# Substitutions in a nanobody against the toxin RelE

The nanobody covers a mostly helical surface of the addiction module toxin RelE from Coriobacteriaceae. The site combines a hydrophobic patch, several acidic side chains and a neighbouring strand. All structures and binding outcomes here come from computation, not experiment.

Target sequence: MHRYEILATRRFEDDLDTALSWRLREVGRSSAARLYSTYLSKLDTLETFPLLGGRVEGSEYRCTAIGGYIAVYSVDEAARVVTLMRLFHMSADWRARLLADEIEDRPN

Starting nanobody: QLQLVESGGGLVQAGGSMRLSCAASGSISGSSPGWHRQAPGKQRELVAAITKTTTVYDDSVKGRFTISRDNTKNTVYLQMNSLKVEDTAVYYCARLPSVTSGSSYWGQGTQVTVSS

Co-folded model of the target and the binder:
């Protein structure tokens, strides 16, 4: 099977940057570096196994863990594209946040 | 497709300096480029990355290596100072996915060899 192409929304990029910055400030350089490396490893996995993540009930999205965070993504199987939508801290009320974004406001 | 081409590697004596360049075939604005390295028999490891608001460095290179970028030239740099034999590796430029690019864009790598 050909590998899937991975895209990331602007919102996902901002979520990741926030997570990395927080790790650097509040935990340390090694923690931020580990998160970045874990993210890259997950990208490689998703390129081959995009359907690995569990479905998010009430949506068409899937989710998977990345180093204490939940990445929410969509899969277009016909186009063979994964789009990373959001990255939330695992302890946050992220399902509510995700569904609220879909209903109330759609960032570009 | 976005392409990343590394250059600047080679042989250098311990204590020396070297500058690696990574030329991108398209815009790197809005991406989070980084440098990684892989020594023989080791896993590829992060060296440094630039995010939107910060930079991240592996502890082994902090204070010796500096990552930077020039968005007008679509180029990322790694300035390596006070090189050690342990820095010997193939260095890869990579970037995070964006709305306009594919995933896992890695360059072909450039060899850095530090001799004592």
């Amino acid at each position: 099977m050909h590998r899937y192409e991975i895209l990331a929304t602007r919102r996902f990029e901002d979520d990741l940057d926030t997570a990395l910055s927080w790790r650097l400030r509040e935990v340390g350089r090694s923690s931020a570096a580990r998160l970045y490396s874990t993210y890259l490893s997950k990208l490689d996995t998703l390129e081959t196994f995009p359907l690995l993540g569990g479905r998010v009930e009430g949506s068409e999205y899937r989710c998977t863990a990345i180093g204490g965070y939940i990445a929410v993504y969509s899969v277009d199987e016909a186009a063979r594209v994964v789009t990373l939508m959001r990255l939330f801290h695992m302890s946050a009320d992220w399902r509510a946040r995700l569904l609220a974004d879909e209903i109330e406001d759609r960032p570009n | 497709q976005l392409q990343l081409v590394e250059s600047g590697g080679g042989l250098v004596q311990a204590g020396g300096s070297m500058r690696l360049s990574c030329a991108a075939s398209g815009s790197i604005s809005g991406s989070s480029p980084g440098w990684h390295r892989q020594a023989p028999g080791k896993q590829r490891e992060l060296v440094a990355a630039i995010t939107k608001t910060t930079t991240v460095y592996d502890d082994s290179v902090k204070g010796r290596f500096t990552i930077s970028r020039d968005n007008t030239k679509n180029t990322v740099y790694l300035q390596m100072n006070s090189l050690k034999v342990e820095d010997t590796a193939v260095y890869y430029c990579a970037r995070l996915p964006s709305v306009t690019s594919g995933s896992s864009y890695w360059g072909q790598g450039t060899q850095v060899t530090v001799s004592s």

Numbering runs sequentially along each chain, not by an antibody scheme. Each trial makes substitutions in the reference, the best binder so far, which changes only where stated.

## Trial 1: G102D

In CDR3, the backbone of G102 hydrogen-bonds to target E5. Is the predicted effect of G102D on affinity positive, negative or null?

Result: Null. The backbone bond persists, and the new carboxylate seems tolerated despite lying near the like-charged E5.

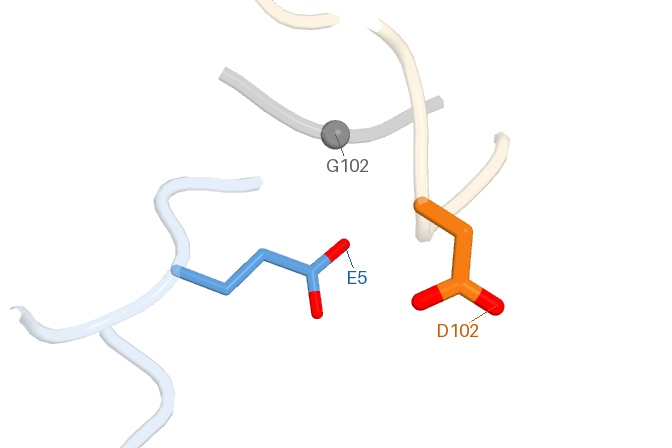
G102D beside target E5, with the old residue in gray, the new in orange and the target in blue. These views use one predicted model apiece and draw its polar contacts as dashes; the description keeps to bonds found in a majority of the models.

## Trial 2: G30S/P97A

G30 in CDR1 grazes target E13, while P97 in CDR3 rests against target I6, L7 and L43. Does G30S/P97A weaken or strengthen the predicted grip?

Result: It weakens it greatly. No reliable pose emerges. Losing proline's rigidity and packing is a plausible cause, but neither substitution is tested alone.

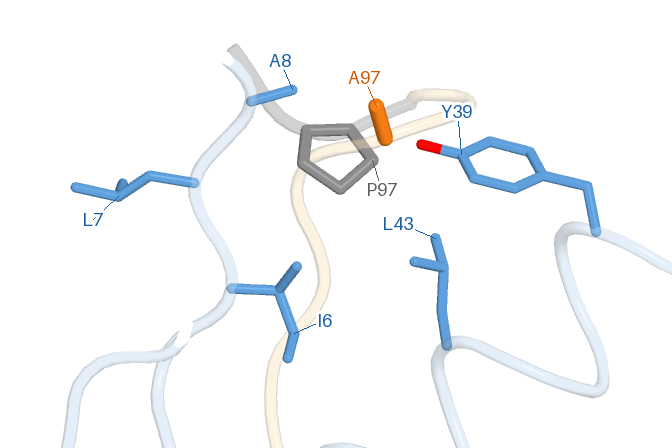
P97A, overlaid on the earlier pose, near target I6, L7 and L43.

## Trial 3: P97M/S103W

P97 supplies that same packing, and S103 in CDR3 hydrogen-bonds to target I6 and E47. With P97M/S103W, would predicted binding remain the same?

Result: No, it would fall sharply. The binder cannot be placed with confidence. Two bulkier residues may disrupt CDR3's fit along the strand, though their effects cannot be separated.

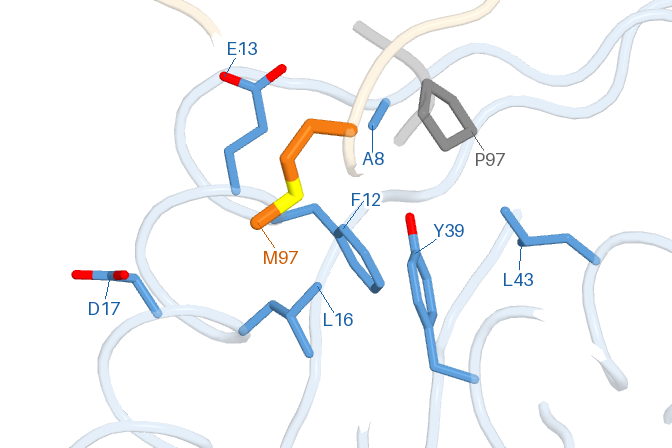
P97M among target A8, F12, Y39 and L43.

## Trial 4: S98I

S98 in CDR3 lightly contacts target L7, A8 and E13. Does S98I outperform the reference in predicted binding?

Result: No, it underperforms badly. There is no dependable pose to inspect, but a branched hydrophobic side chain may not fit here.

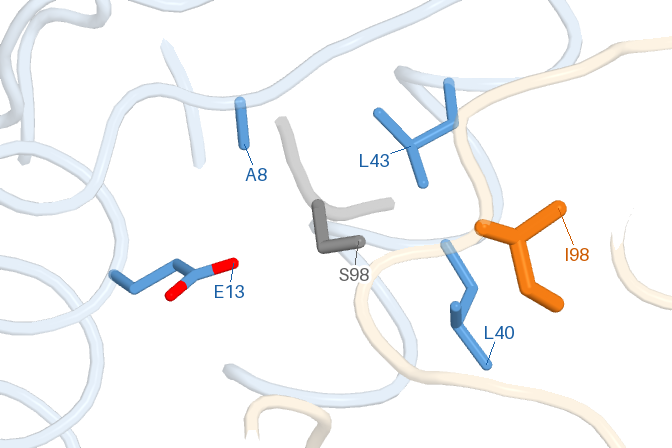
S98I, overlaid on the earlier pose, near target A8 and E13.

## Trial 5: L96Y/S104T

In CDR3, L96 lies against target Y36, Y39 and L40, while S104 skims target L43 and E47. Is L96Y/S104T predicted to be affinity-enhancing, affinity-reducing or neutral?

Result: Affinity-enhancing, and it becomes the reference. Y96 keeps contact with target Y36 and L40, and T104 stays peripheral. An aromatic ring may suit this hydrophobic patch, although the gain belongs to the pair.

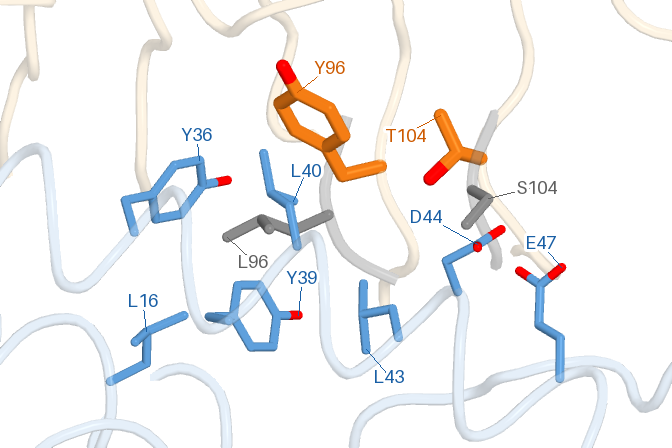
L96Y/S104T with target Y36, Y39, L40 and E47.

## Trial 6: Y57R/G102A

Y57 in CDR2 brushes target R29 and A33, as G102 does target E5, I6 and L7. Is the modelled effect of Y57R/G102A on affinity positive, negative or null?

Result: Negative. A102 settles against target E5 and L7, and R57 hardly engages. Binder S103 loses its bond to target E47, but the contacts give no clear cause.

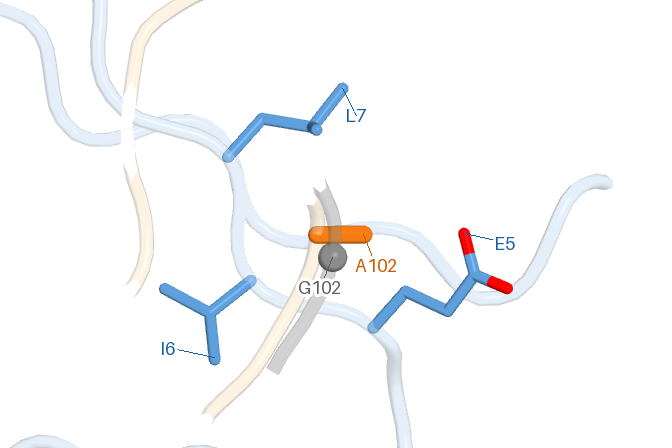
G102A beside target E5, I6 and L7.

## Trial 7: Y96N

Y96 presses on target Y36 and L40. Is Y96N expected to loosen or tighten the binder's hold?

Result: Loosen it. Asparagine hydrogen-bonds to Y36 but gives up the packing, suggesting that covering this patch matters more than adding a polar contact.

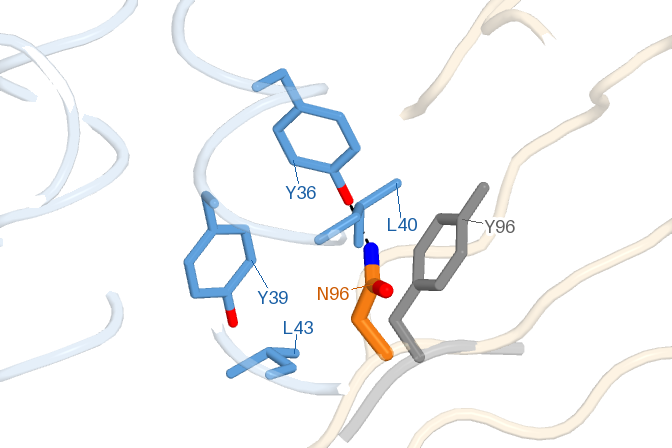
Y96N facing target Y36, Y39 and L40.

## Trial 8: S98A

S98 now shares a backbone hydrogen bond with target A8. If S98A were the only difference, would computed binding stay the same?

Result: No, it would decrease. That bond disappears, as does one from binder S103 to target I6. Since isoleucine also does poorly, serine's small polar side chain may help shape the loop.

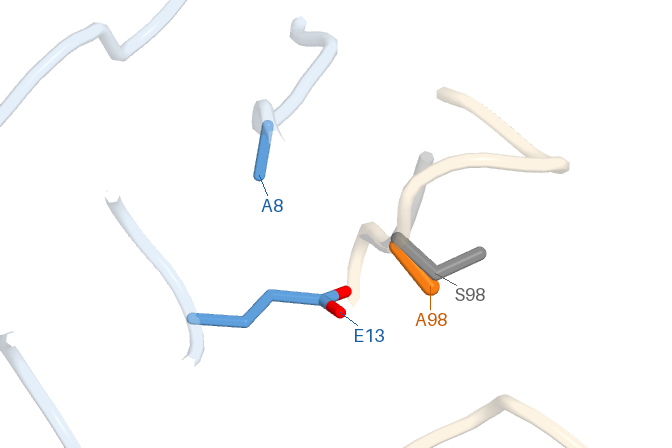
S98A near target A8 and E13.

## Trial 9: V56F

V56 in CDR2 sits against target A32 and Y36. Is V56F predicted to bind better than the reference?

Result: No, it underperforms. Phenylalanine also reaches target L20 and A33, but binder T51 loses its contacts with target D17 and L20. The ring may crowd its neighbours.

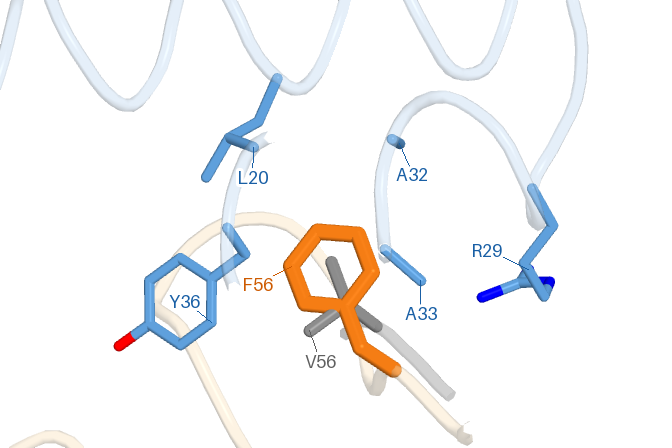
V56F among target L20, A32, A33 and Y36.

## Trial 10: K52Q

K52 in CDR2 forms a salt bridge with target D14 and leans on D17. Should K52Q be classed as enhancing, reducing or neutral for predicted affinity?

Result: Neutral. Q52 loses the bridge and gains a backbone hydrogen bond to target D17, so the positive charge appears dispensable.

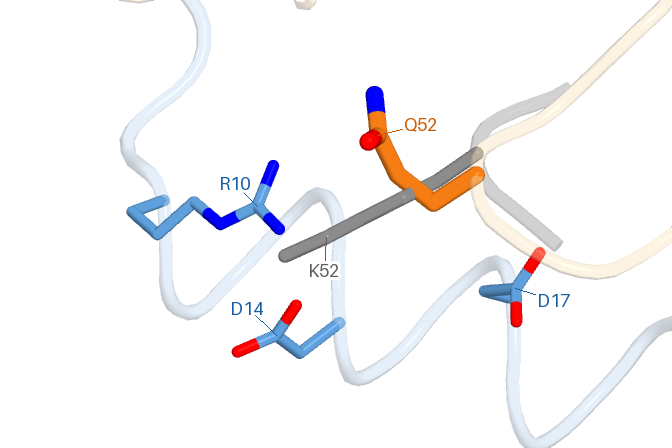
K52Q with target R10, D14 and D17.

## Trial 11: S32F/S101V

S32 in CDR1 scarcely reaches target Y36, and S101 in CDR3 grazes target I6 and L7. Is the predicted effect of S32F/S101V on affinity positive, negative or null?

Result: Positive, and both substitutions carry forward. F32 lies against target E13, while V101 remains marginal. The added packing may outweigh two hydrogen bonds lost elsewhere, though neither substitution is isolated.

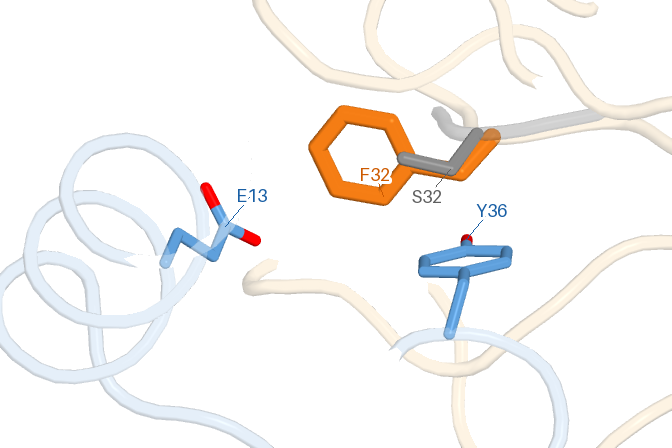
S32F near target E13 and Y36.

## Trial 12: V99S

V99 in CDR3 contacts target R10 and hydrogen-bonds through its backbone to target E13. Does V99S weaken or strengthen the modelled grip?

Result: It strengthens it, giving a new reference. Serine keeps both contacts and adds a hydrogen bond to E13. A polar residue probably suits these charged surroundings better than valine.

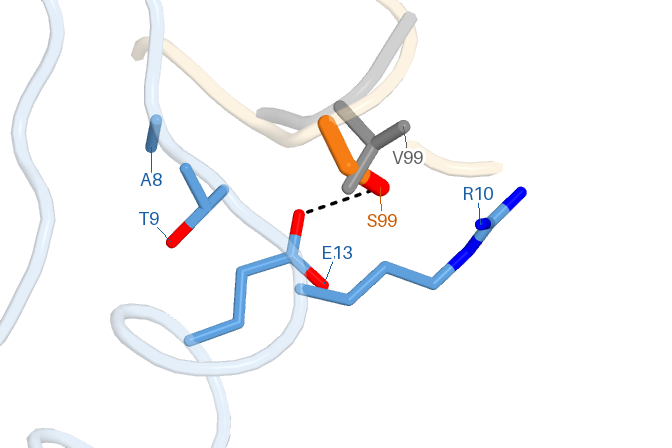
V99S beside target R10 and E13.

## Trial 13: P33M

P33 in CDR1 makes no lasting contact with the target. With P33M alone, would predicted binding remain the same?

Result: No, it would increase, and the substitution is kept. M33 also lacks steady contact, but binder F32 reaches target L16, and binder T51 and T54 gain hydrogen bonds to target D17 and S21, respectively. Although some packing is lost, replacing proline may let the loops settle more favorably.

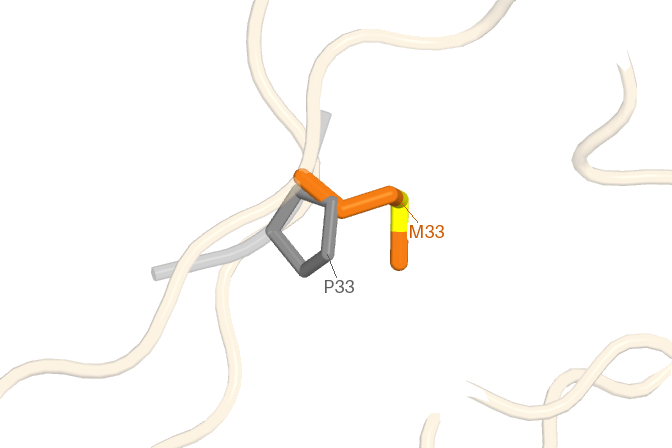
P33M, with no target residue close enough to draw.

## Trial 14: F32W

F32 rests on target E13 and L16. Does F32W surpass the reference in computed binding?

Result: No, it is on par. Tryptophan extends to target D17 and Y36, while binder V56 trades target A32 and Y36 for A33. These changes may cancel.

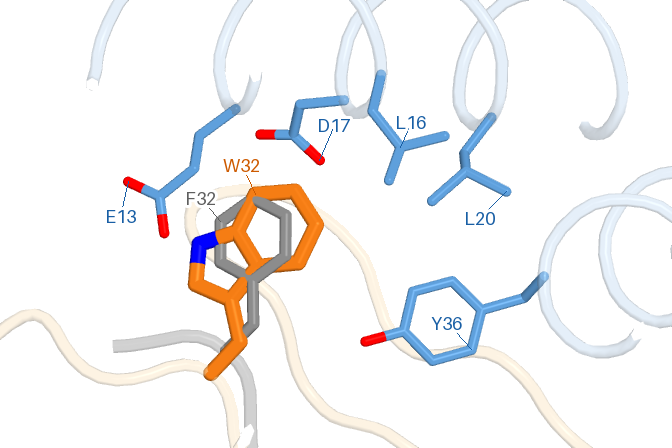
F32W among target E13, L16, D17 and Y36.

## Trial 15: T54V/Y96V

T54 in CDR2 hydrogen-bonds to target D17 and S21 and touches L20; binder Y96 covers target Y36 and L40. Is T54V/Y96V predicted to be affinity-enhancing, affinity-reducing or neutral?

Result: Affinity-reducing. V54 meets target L20, S21 and L24 but has no hydroxyl for bonding, and V96 hardly reaches its patch. Either loss could be responsible.

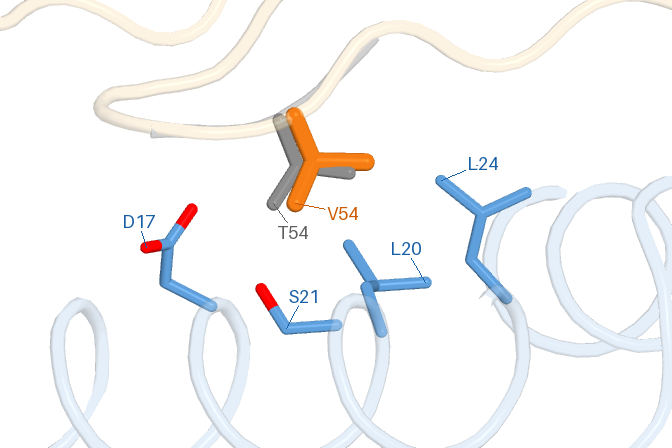
T54V with target D17, L20, S21 and L24.

## Trial 16: S99D

In the current reference, S99 pairs backbone to backbone with target A8. Is the expected effect of S99D on affinity positive, negative or null?

Result: Null. Aspartate keeps that bond and adds a salt bridge to target R10, whose benefit may be offset by the cost of shedding water.

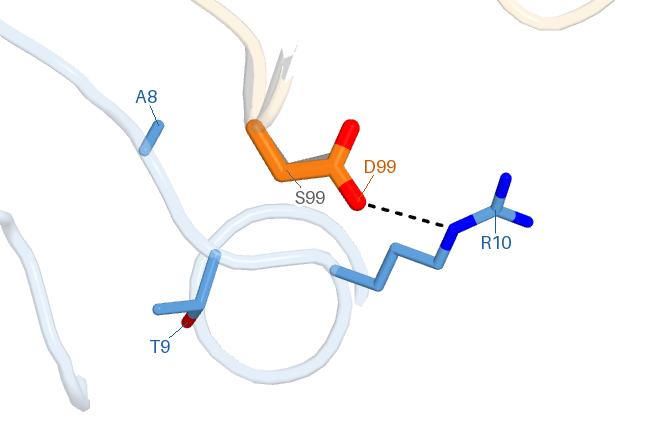
S99D beside target A8, T9 and R10.

## Trial 17: S99R

S99 again starts with its backbone bond to target A8. Does S99R weaken or strengthen the predicted grip?

Result: Neither. The bond survives, with arginine near the like-charged target R10. Tolerance of both charges suggests that the backbone contact matters more than charge here.

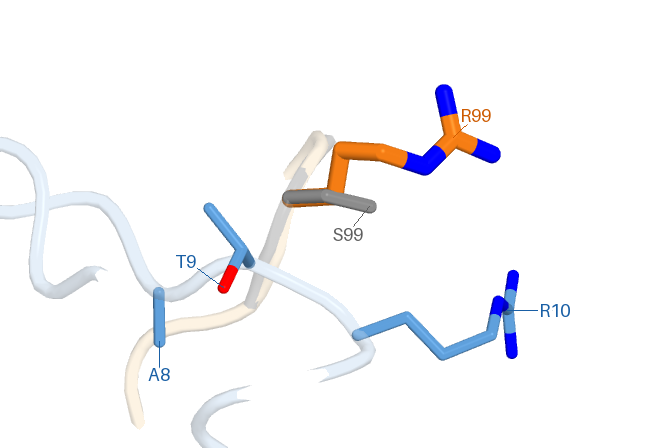
S99R beside target A8, T9 and R10.

## Trial 18: T53E

T53 in CDR2 nestles against target D17, hydrogen-bonding through both backbone and side chain. With T53E, would modelled binding stay the same?

Result: Yes, essentially. The side-chain bond goes, but the other contacts remain, and binder K52 gains a backbone bond to D17 that may compensate.

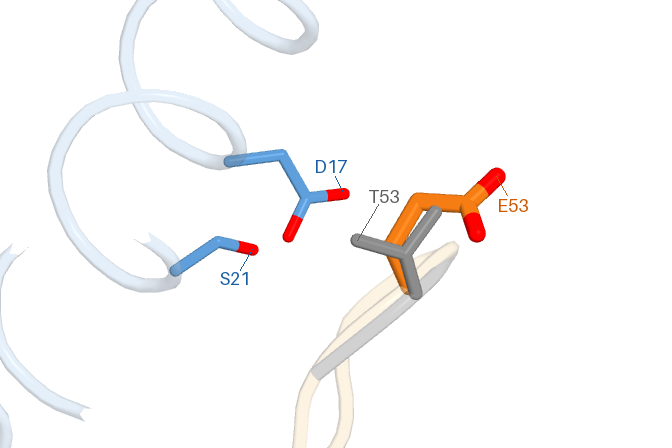
T53E near target D17 and S21.

## Trial 19: F32L/K52E

F32 contacts target E13 and L16, while K52 forms a salt bridge with target D14, close to target R10. Does F32L/K52E outperform the reference in predicted binding?

Result: No, it falls far behind. Both new residues make only glancing contact, and binder T53 loses its backbone bond to target D17. Because K52Q is tolerated, the lost bridge alone seems insufficient; repulsion from target D14 and D17, lost aromatic packing, or both may contribute.

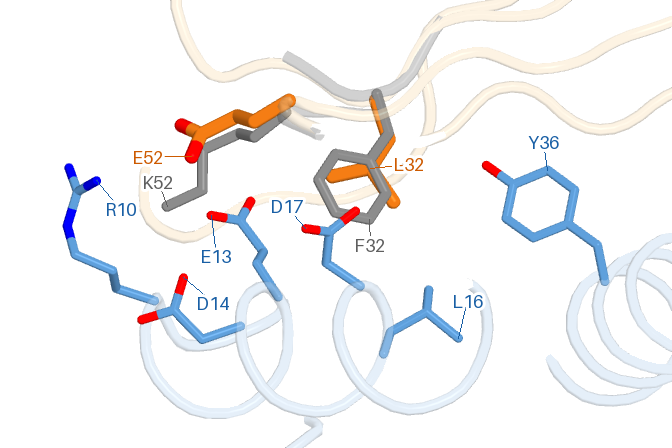
F32L/K52E with target E13, D14, L16 and D17.

## The best design

The best design carries S32F/P33M/L96Y/V99S/S101V/S104T. It ranks far above the start in predicted binding, and its interface is modelled with confidence.

Final nanobody: QLQLVESGGGLVQAGGSMRLSCAASGSISGSFMGWHRQAPGKQRELVAAITKTTTVYDDSVKGRFTISRDNTKNTVYLQMNSLKVEDTAVYYCARYPSSTVGSTYWGQGTQVTVSS

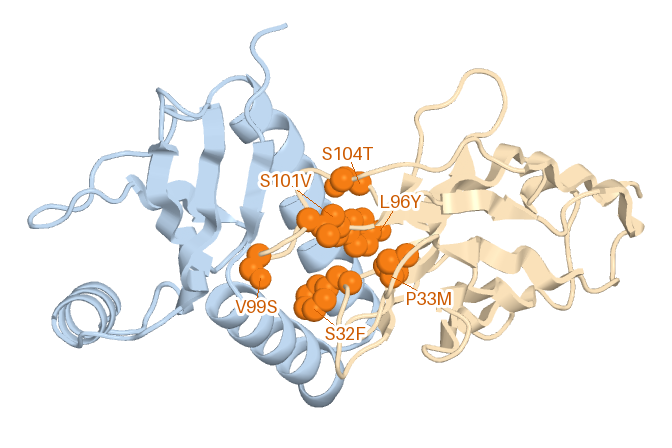
The final complex, with the target pale blue, the binder pale orange and side chains that differ from the start as orange spheres.

## What does this target want from a binder?

The predictions favor a CDR3 that follows the target's strand, with binder S98, S99 and S103 hydrogen-bonding to the backbone of target A8 and I6. Position 98 prefers serine, while 99 accepts serine, aspartate or arginine. P97 appears worth keeping, although it is only replaced alongside other substitutions.

On the helices, they favor a large side chain such as tyrosine at binder position 96, over target Y36 and L40, and phenylalanine or tryptophan at binder position 32, over target E13 and L16. CDR2 supplies hydrogen bonds around target D17 and S21 and does better with valine than phenylalanine at 56. Methionine at binder position 33 seems to help indirectly.

The predictions argue against alanine or isoleucine at 98, short side chains at 96 and, less certainly, an acid at 52 or leucine at 32. Extra contacts alone do not guarantee stronger predicted binding.